Scientist: How does a binder cover a mostly helical surface where greasy side chains, which favor burial, lie among polar groups that need water or a partner? That is the problem at this site on a bacterial DUF4325 domain-containing protein.

The target sequence is: MIYDIYSLIGENCMTPNDGQKIYHKIHPQLVAGRPVELDFSKVKIFASPFFNFAIGQLLRDIQPNELNCLLKVSNLNLVGQQVLKQVIENSKRYYSDDQIREAIDAVMREQAESV

The starting 74-residue minibinder is: MTALERMRRVVRENEEEIERYLRMMKESDSREEFKAVLLDLLLAFAEELGLFEMSGEEIKEVSREFFRIYREMQ

Predicted complex (target, then binder):
């Protein structure tokens, strides 16, 4: 299935909320083993929070090799390609490192007592 | 430099970006959303913080500093 990002988000892909919108549309498709394409035609500006939520978050429960087979990203400008590459590299390291996850989970439990 | 000093430097040197993360945190309605915002911040500044070279205690210390800043702005 092909998702026209400009139609869903607009020309600026910068925010976590916009990233979450994309994640929620594609994650069920990908875990079902269905191919997904994200078309970034006409999108001009990118920031890591968008890609962390839309794509990086997928690495929580989808293996990198499987994601490479199922997820296609097209028409991403050079800046967007560079940002996405960094997001994927960092997300792979994060989701493979139990120490970082455990530390964050511990802090979240601490903060729950205050929230 | 300690991990905490590196975090304070990131906050000082990246005020606009940190304000964006604080707004995202304020707009969050669940524990999962708070965690996702914290994670995004840590990953966005992973190199400046030395995230992947930190001990678990250092990661907790840096994370607590973000929450401290967030609470001061409420």
């Amino acid at each position: 299935m092909i998702y026209d990002i400009y139609s869903l988000i607009g020309e600026n892909c910068m925010t976590p909320n916009d990233g979450q919108k994309i994640y929620h549309k594609i994650h069920p498709q990908l875990v079902a083993g269905r191919p997904v394409e994200l078309d970034f035609s006409k999108v001009k500006i990118f920031a890591s929070p968008f890609f962390n939520f839309a794509i990086g978050q997928l690495l929580r429960d989808i293996q990198p090799n499987e994601l490479n087979c199922l997820l296609k990203v097209s028409n991403l400008n050079l800046v967007g390609q560079q940002v996405l590459k960094q997001v994927i590299e960092n997300s792979k390291r994060y989701y493979s490192d139990d120490q970082i996850r455990e530390a964050i989970d511990a802090v979240m439990r601490e903060q729950a007592e205050s929230v | 430099m300690t991990a905490l000093e590196r975090m304070r430097r990131v906050v000082r040197e990246n005020e606009e970006e940190i304000e964006r993360y604080l707004r995202m945190m304020k707009e969050s309605d669940s524990r999962e959303e708070f965690k996702a915002v914290l994670l995004d911040l840590l990953l966005a500044f992973a190199e400046e913080l030395g995230l992947f070279e930190m001990s678990g205690e250092e990661i907790k210390e840096v994370s607590r500093e973000f929450f401290r800043i967030y609470r001061e702005m409420q």

Colleague: Every structure and binding outcome here is computed, not measured. Each step changes binder residues in the template, the best design so far.

Scientist: What comes of Phe52 to Leu with Arg64 to Val?

Colleague: Predicted affinity decreases sharply. In the template, loop residue Phe52 rests against target Asn90, Arg93 and Ile100, while Arg64 in helix 4 pairs with target Glu110. The variant cannot be placed reliably, so its contacts offer no explanation.

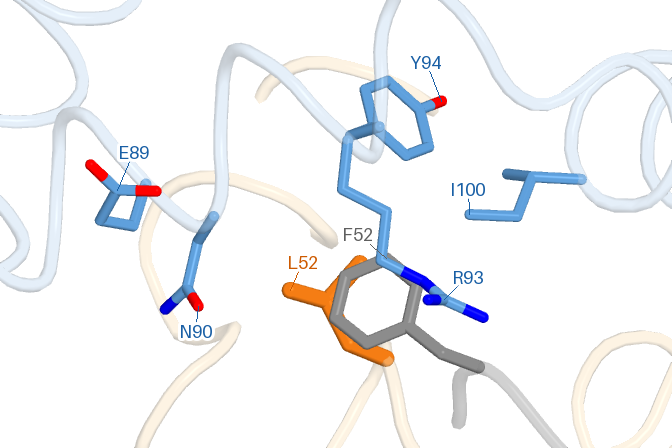
Phe52 to Leu, with the old side chain gray, the new one orange, and target residues including Asn90, Arg93 and Ile100 blue. Here and below, any dashes link polar atoms that lie close in one sampled model; some don't hold up in repeat predictions, and the text doesn't count them.

Scientist: And Lys35 to Phe with Glu47 to Asp, both in helix 3?

Colleague: That underperforms in silico, with no dependable binding arrangement. Lys35 lies against target Ile104 and Met108 and forms a salt bridge to Asp105, which phenylalanine cannot make. Glu47 has no persistent target contact, but its change may also matter.

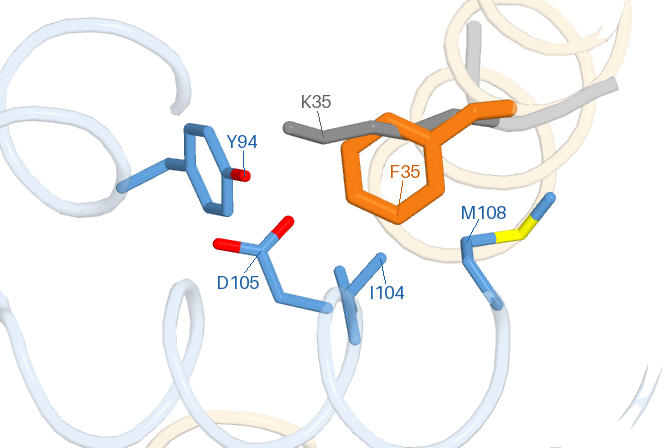
Lys35 to Phe, overlaid on the template's pose, near target Ile104, Asp105 and Met108.

Scientist: What about Phe52 to Tyr with Ser55 to Asn?

Colleague: It is a poorer predicted binder, and its placement is uncertain. Loop residue Ser55 only grazes target Gln99 in the template. Tyrosine's added hydroxyl might fit badly at position 52, but that is conjecture.

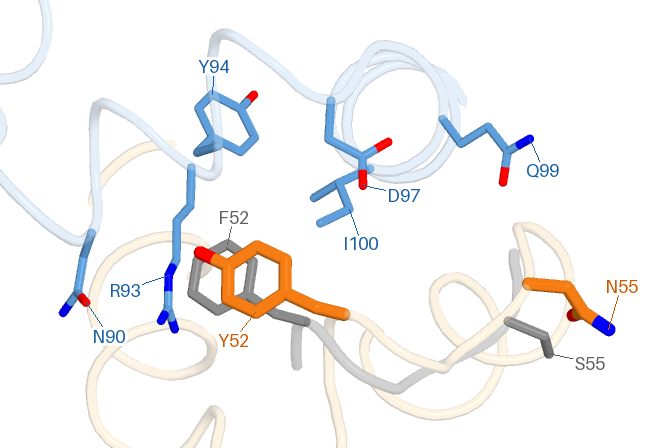
Phe52 to Tyr and Ser55 to Asn near target Arg93, Gln99 and Ile100.

Scientist: How about Met24 to Phe with Ala36 to Gly?

Colleague: The modelled interface improves, making this the template. In helix 2, Met24 touches only target Pro16, whereas Phe24 spans Thr15, Pro16 and Pro49. Gly36 keeps little of alanine's contact with target Phe53, and binder Tyr21 gains a hydrogen bond to target Ser48. Aromatic rings pack well against proline, a plausible explanation, though neither change is tested alone.

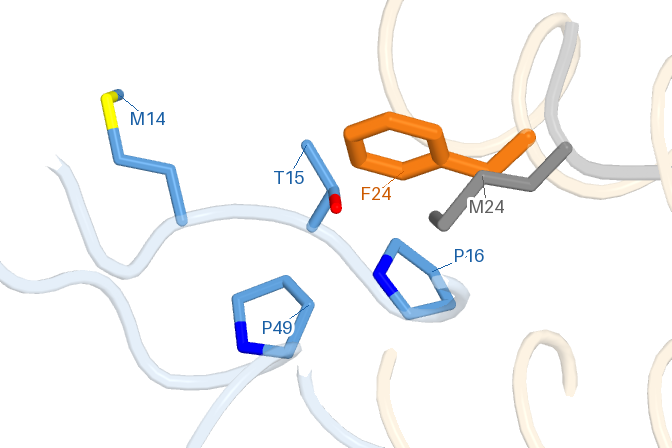
Met24 to Phe near target Thr15, Pro16 and Pro49.

Scientist: What follows from Arg31 to Phe with Met54 to Tyr?

Colleague: A large decrease in predicted affinity. In helix 3, Phe31 keeps arginine's contact with target Met108 and adds Ala112, while position 54 retains its backbone hydrogen bond to target Gln99. These contacts don't explain the loss.

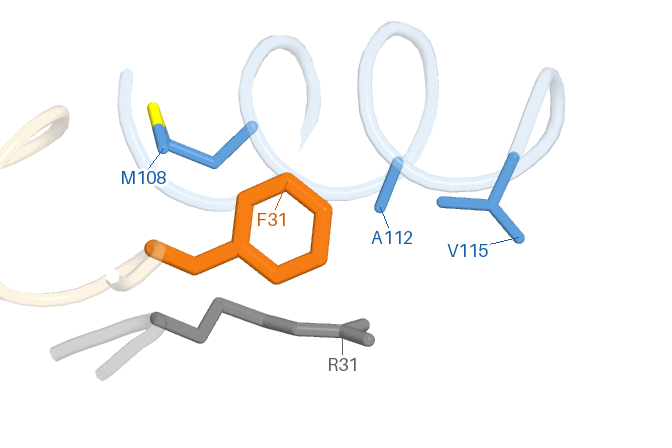
Arg31 to Phe near target Met108, Ala112 and Val115.

Scientist: And Val37 to Ala with Glu53 to Arg?

Colleague: The modelled interface deteriorates badly. Val37 in helix 3 meets target Pro16 and Phe53; alanine holds neither, and binder Phe24 loses target Thr15 and Pro16. In the loop, Arg53 loses glutamate's faint contact with target Arg93. Lost packing and charge repulsion could both contribute.

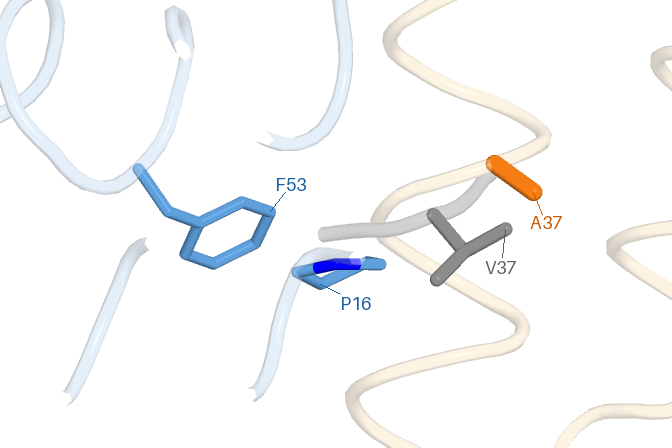
Val37 to Ala near target Pro16 and Phe53.

Scientist: What about Phe52 to Gln with Gly56 to Ala?

Colleague: The pair underperforms in silico. Gln52 keeps target Arg93 but loses Ile100, perhaps because an amide replaces a hydrophobic ring poorly. Ala56 in helix 4 settles against target Gln99, which glycine only brushes.

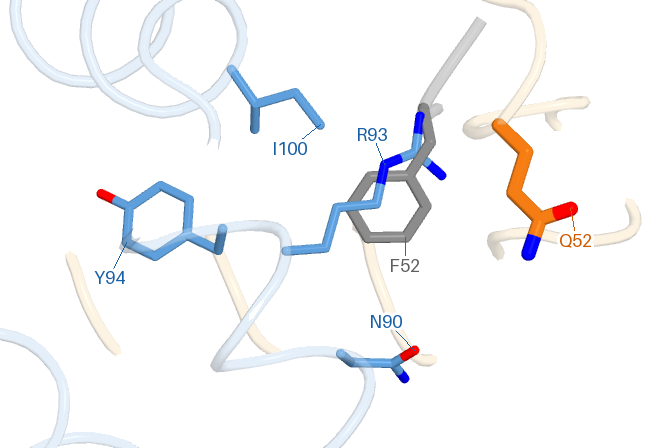
Phe52 to Gln near target Arg93 and Ile100.

Scientist: And Leu38 to Ala with Arg64 to Leu?

Colleague: Predicted affinity is essentially unchanged, so the template stays. Ala38 contacts target Met108, which leucine only skims. Leu64 keeps target Val107 and trades the Glu110 salt bridge for packing against Gln111. Binder Lys35 also loses its bridge to target Asp105, so new packing may offset the lost charge pairs.

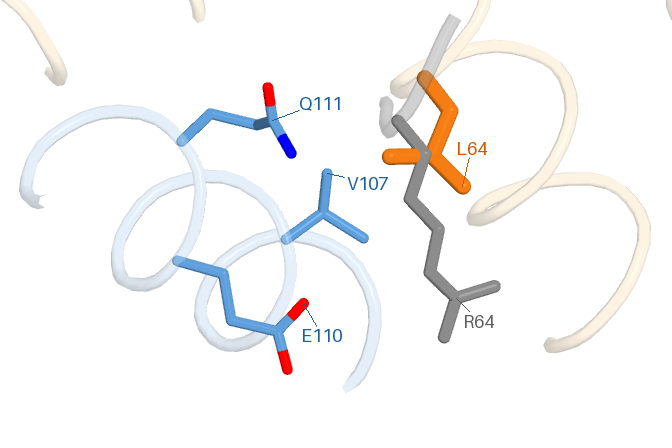
Arg64 to Leu near target Val107, Glu110 and Gln111.

Scientist: How does Asp29 to Tyr with Phe52 to Tyr fare?

Colleague: It is a much poorer predicted binder, with no trustworthy placement. In the template, loop residue Asp29 scarcely reaches target Asn17, while Phe52 contacts target Arg93 and Ile100. Suspicion falls on Tyr52 again, but it is not isolated.

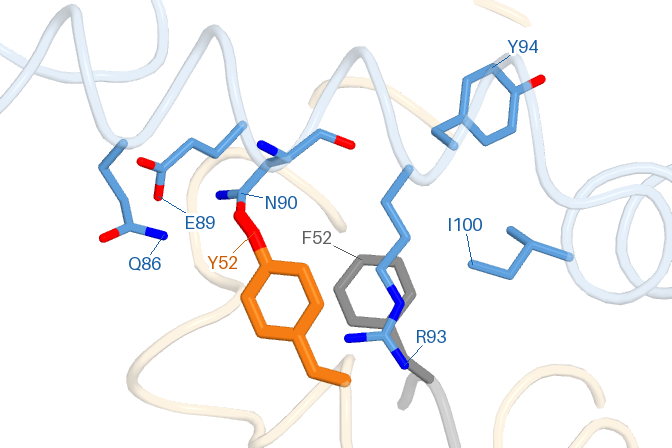
Phe52 to Tyr near target Asn90, Arg93 and Ile100.

Scientist: What about Phe24 to Leu with Gly56 to Met?

Colleague: Predicted affinity decreases. Leu24 loses target Thr15 and only brushes Pro16 and Pro49, although Met56 adds packing against target Gln99, Glu102 and Ala103. That fits a preference for a broad ring at position 24.

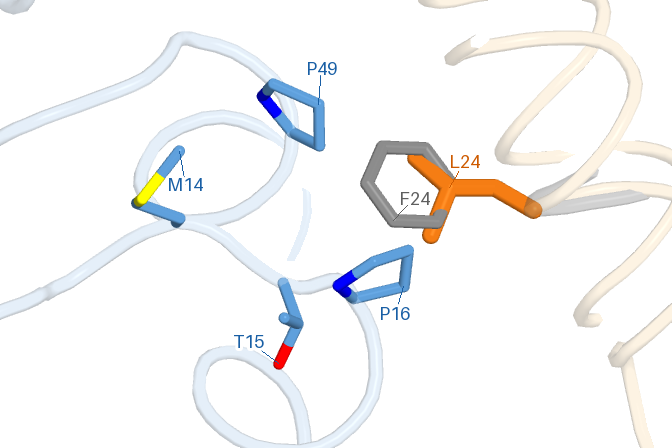
Phe24 to Leu near target Thr15, Pro16 and Pro49.

Scientist: And Ile59 to Val with Arg64 to Val?

Colleague: This far outperforms the template in silico and replaces it. In helix 4, Val59 retains target Ile100 and Ala103, while Val64 keeps target Val107 and exchanges Glu110 for Gln111. Binder Glu32 gains a salt bridge to target Arg60, binder Phe34 reaches target Val115, and binder Arg71 bonds to target Ser114. Smaller side chains may let the binder seat differently. Val64 also appears in the unfavorable first step, so context seems important.

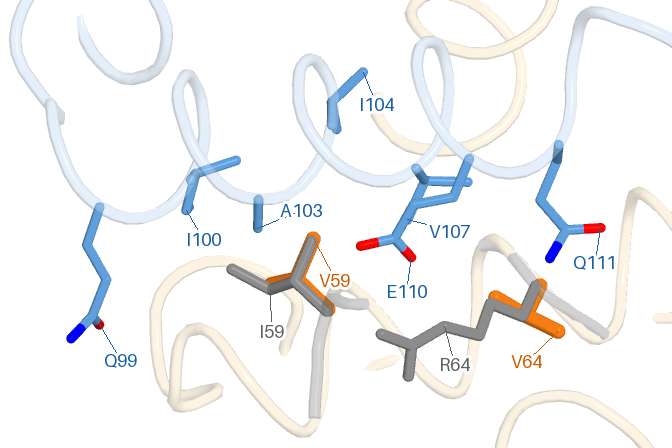
Ile59 to Val and Arg64 to Val near target Ile100, Ala103, Val107 and Gln111.

Scientist: What happens with Asp40 to Leu and Phe67 to Met?

Colleague: The modelled interface deteriorates severely. In helix 3, Leu40 touches target Asn52 and Phe53 but cannot make aspartate's hydrogen bond to Ser48; binder Tyr21 loses its bond to that serine too. In helix 4, Phe67 covers target Val107, Met108, Gln111 and Ala112, whereas methionine keeps only Gln111. Either loss could be costly.

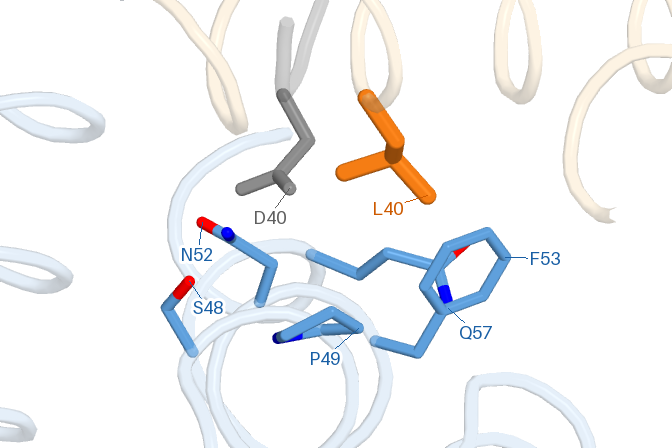
Asp40 to Leu near target Ser48, Asn52 and Phe53.

Scientist: And Leu39 to Pro with Leu51 to His?

Colleague: That underperforms greatly in silico, and no reliable complex emerges. Leu39 lies against target Tyr94, and loop residue Leu51 grazes target Ile100. Proline lacks a backbone amide hydrogen and may disrupt helix 3, though histidine could contribute too.

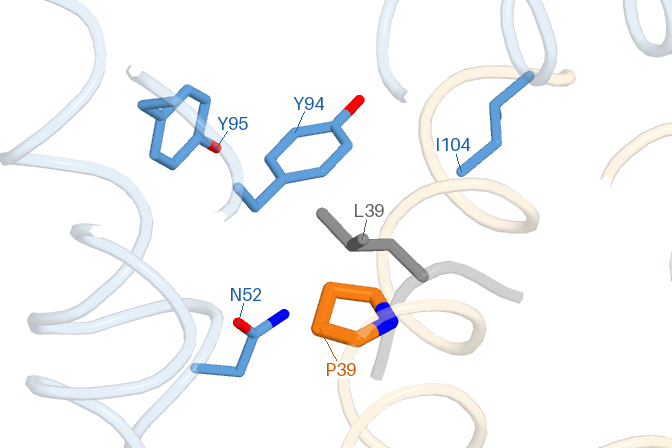
Leu39 to Pro, overlaid on the template's pose, near target Tyr94 and Ile104.

Scientist: How about Arg31 to Met with Arg71 to Ser?

Colleague: The result is a poorer predicted binder. Met31 touches target Gln111 and Ala112 but loses arginine's hydrogen bond to the Ala112 backbone. Ser71 in helix 4 gives up bonds to target Gln111 and Ser114. Long hydrogen-bond donors seem to suit this end of the target.

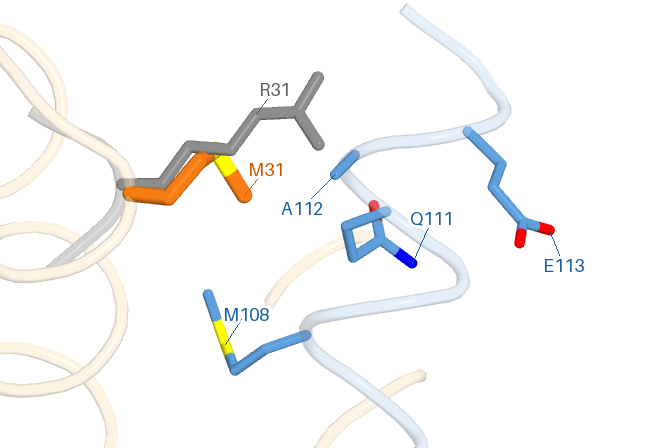
Arg31 to Met near target Gln111 and Ala112.

Scientist: And Phe34 to Met with Asp40 to Gln?

Colleague: Predicted affinity decreases steeply. In helix 3, Met34 loses target Val115 and most contact with Met108. Gln40 still bonds to target Ser48, but binder Tyr21 no longer does. Preserving that bond from position 40 is apparently insufficient for this pair.

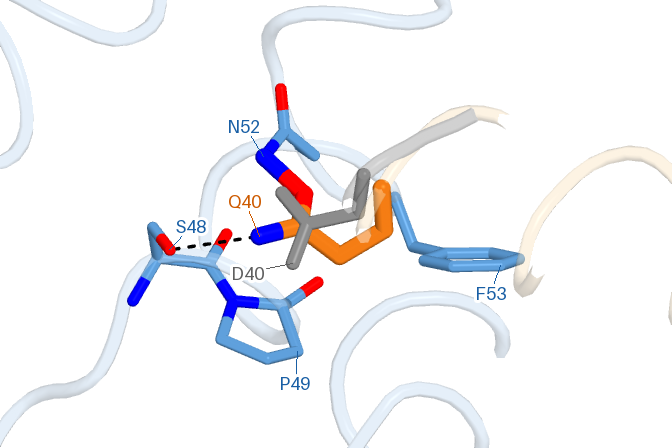
Asp40 to Gln near target Ser48, Pro49 and Asn52.

Scientist: What about Phe24 to Tyr with Leu51 to Phe?

Colleague: Predicted affinity increases, and both changes are kept. Tyr24 preserves the ring's contacts with target Thr15, Pro16 and Pro49. Phe51 rests against target Ile100, which leucine hardly reaches, while binder Phe52 relinquishes it. Binder Glu53 gains a salt bridge to target Arg93. Loop repacking may help, but the two changes cannot be separated.

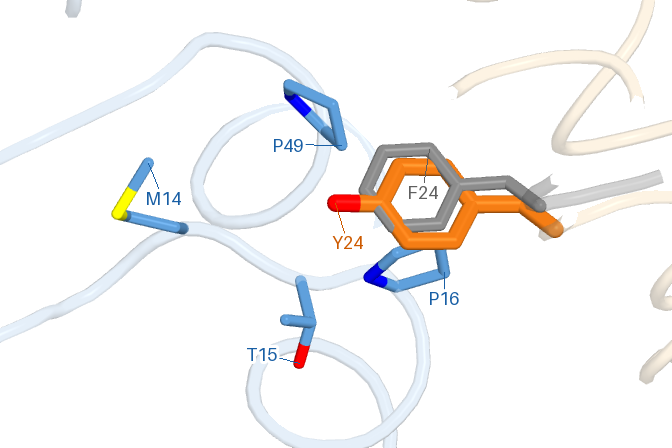
Phe24 to Tyr near target Thr15, Pro16 and Pro49.

Scientist: Which design is best overall?

Colleague: That one, carrying Tyr24, Gly36, Phe51, Val59 and Val64. It far outperforms the start in silico, with a confidently modelled interface.

Its sequence is: MTALERMRRVVRENEEEIERYLRYMKESDSREEFKGVLLDLLLAFAEELGFFEMSGEEVKEVSVEFFRIYREMQ

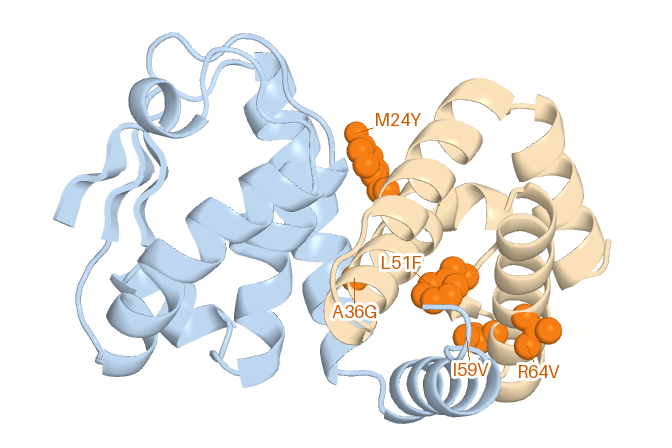
The final complex, with the target pale blue, the binder pale orange, and side chains differing from the start as orange spheres.

Scientist: So what does this target want from a binder?

Colleague: The predictions favor an aromatic ring at binder position 24 over target Pro16 and Pro49, supported by binder Val37, with binder Tyr21 and Asp40 hydrogen bonding to target Ser48. Along the target stretch from Asn90 to Val115, they favor binder phenylalanines at 34, 51, 52 and 67, leucine at 39, and compact valines at 59 and 64. Binder Glu32, Lys35 and Glu53 supply complementary charges, and arginines at 31 and 71 meet the target's tail.

Because the changes come in pairs, individual preferences remain inferences. They argue against proline in helix 3, replacing Asp40 or Phe52, and shrinking the side chains that cover the target's prolines.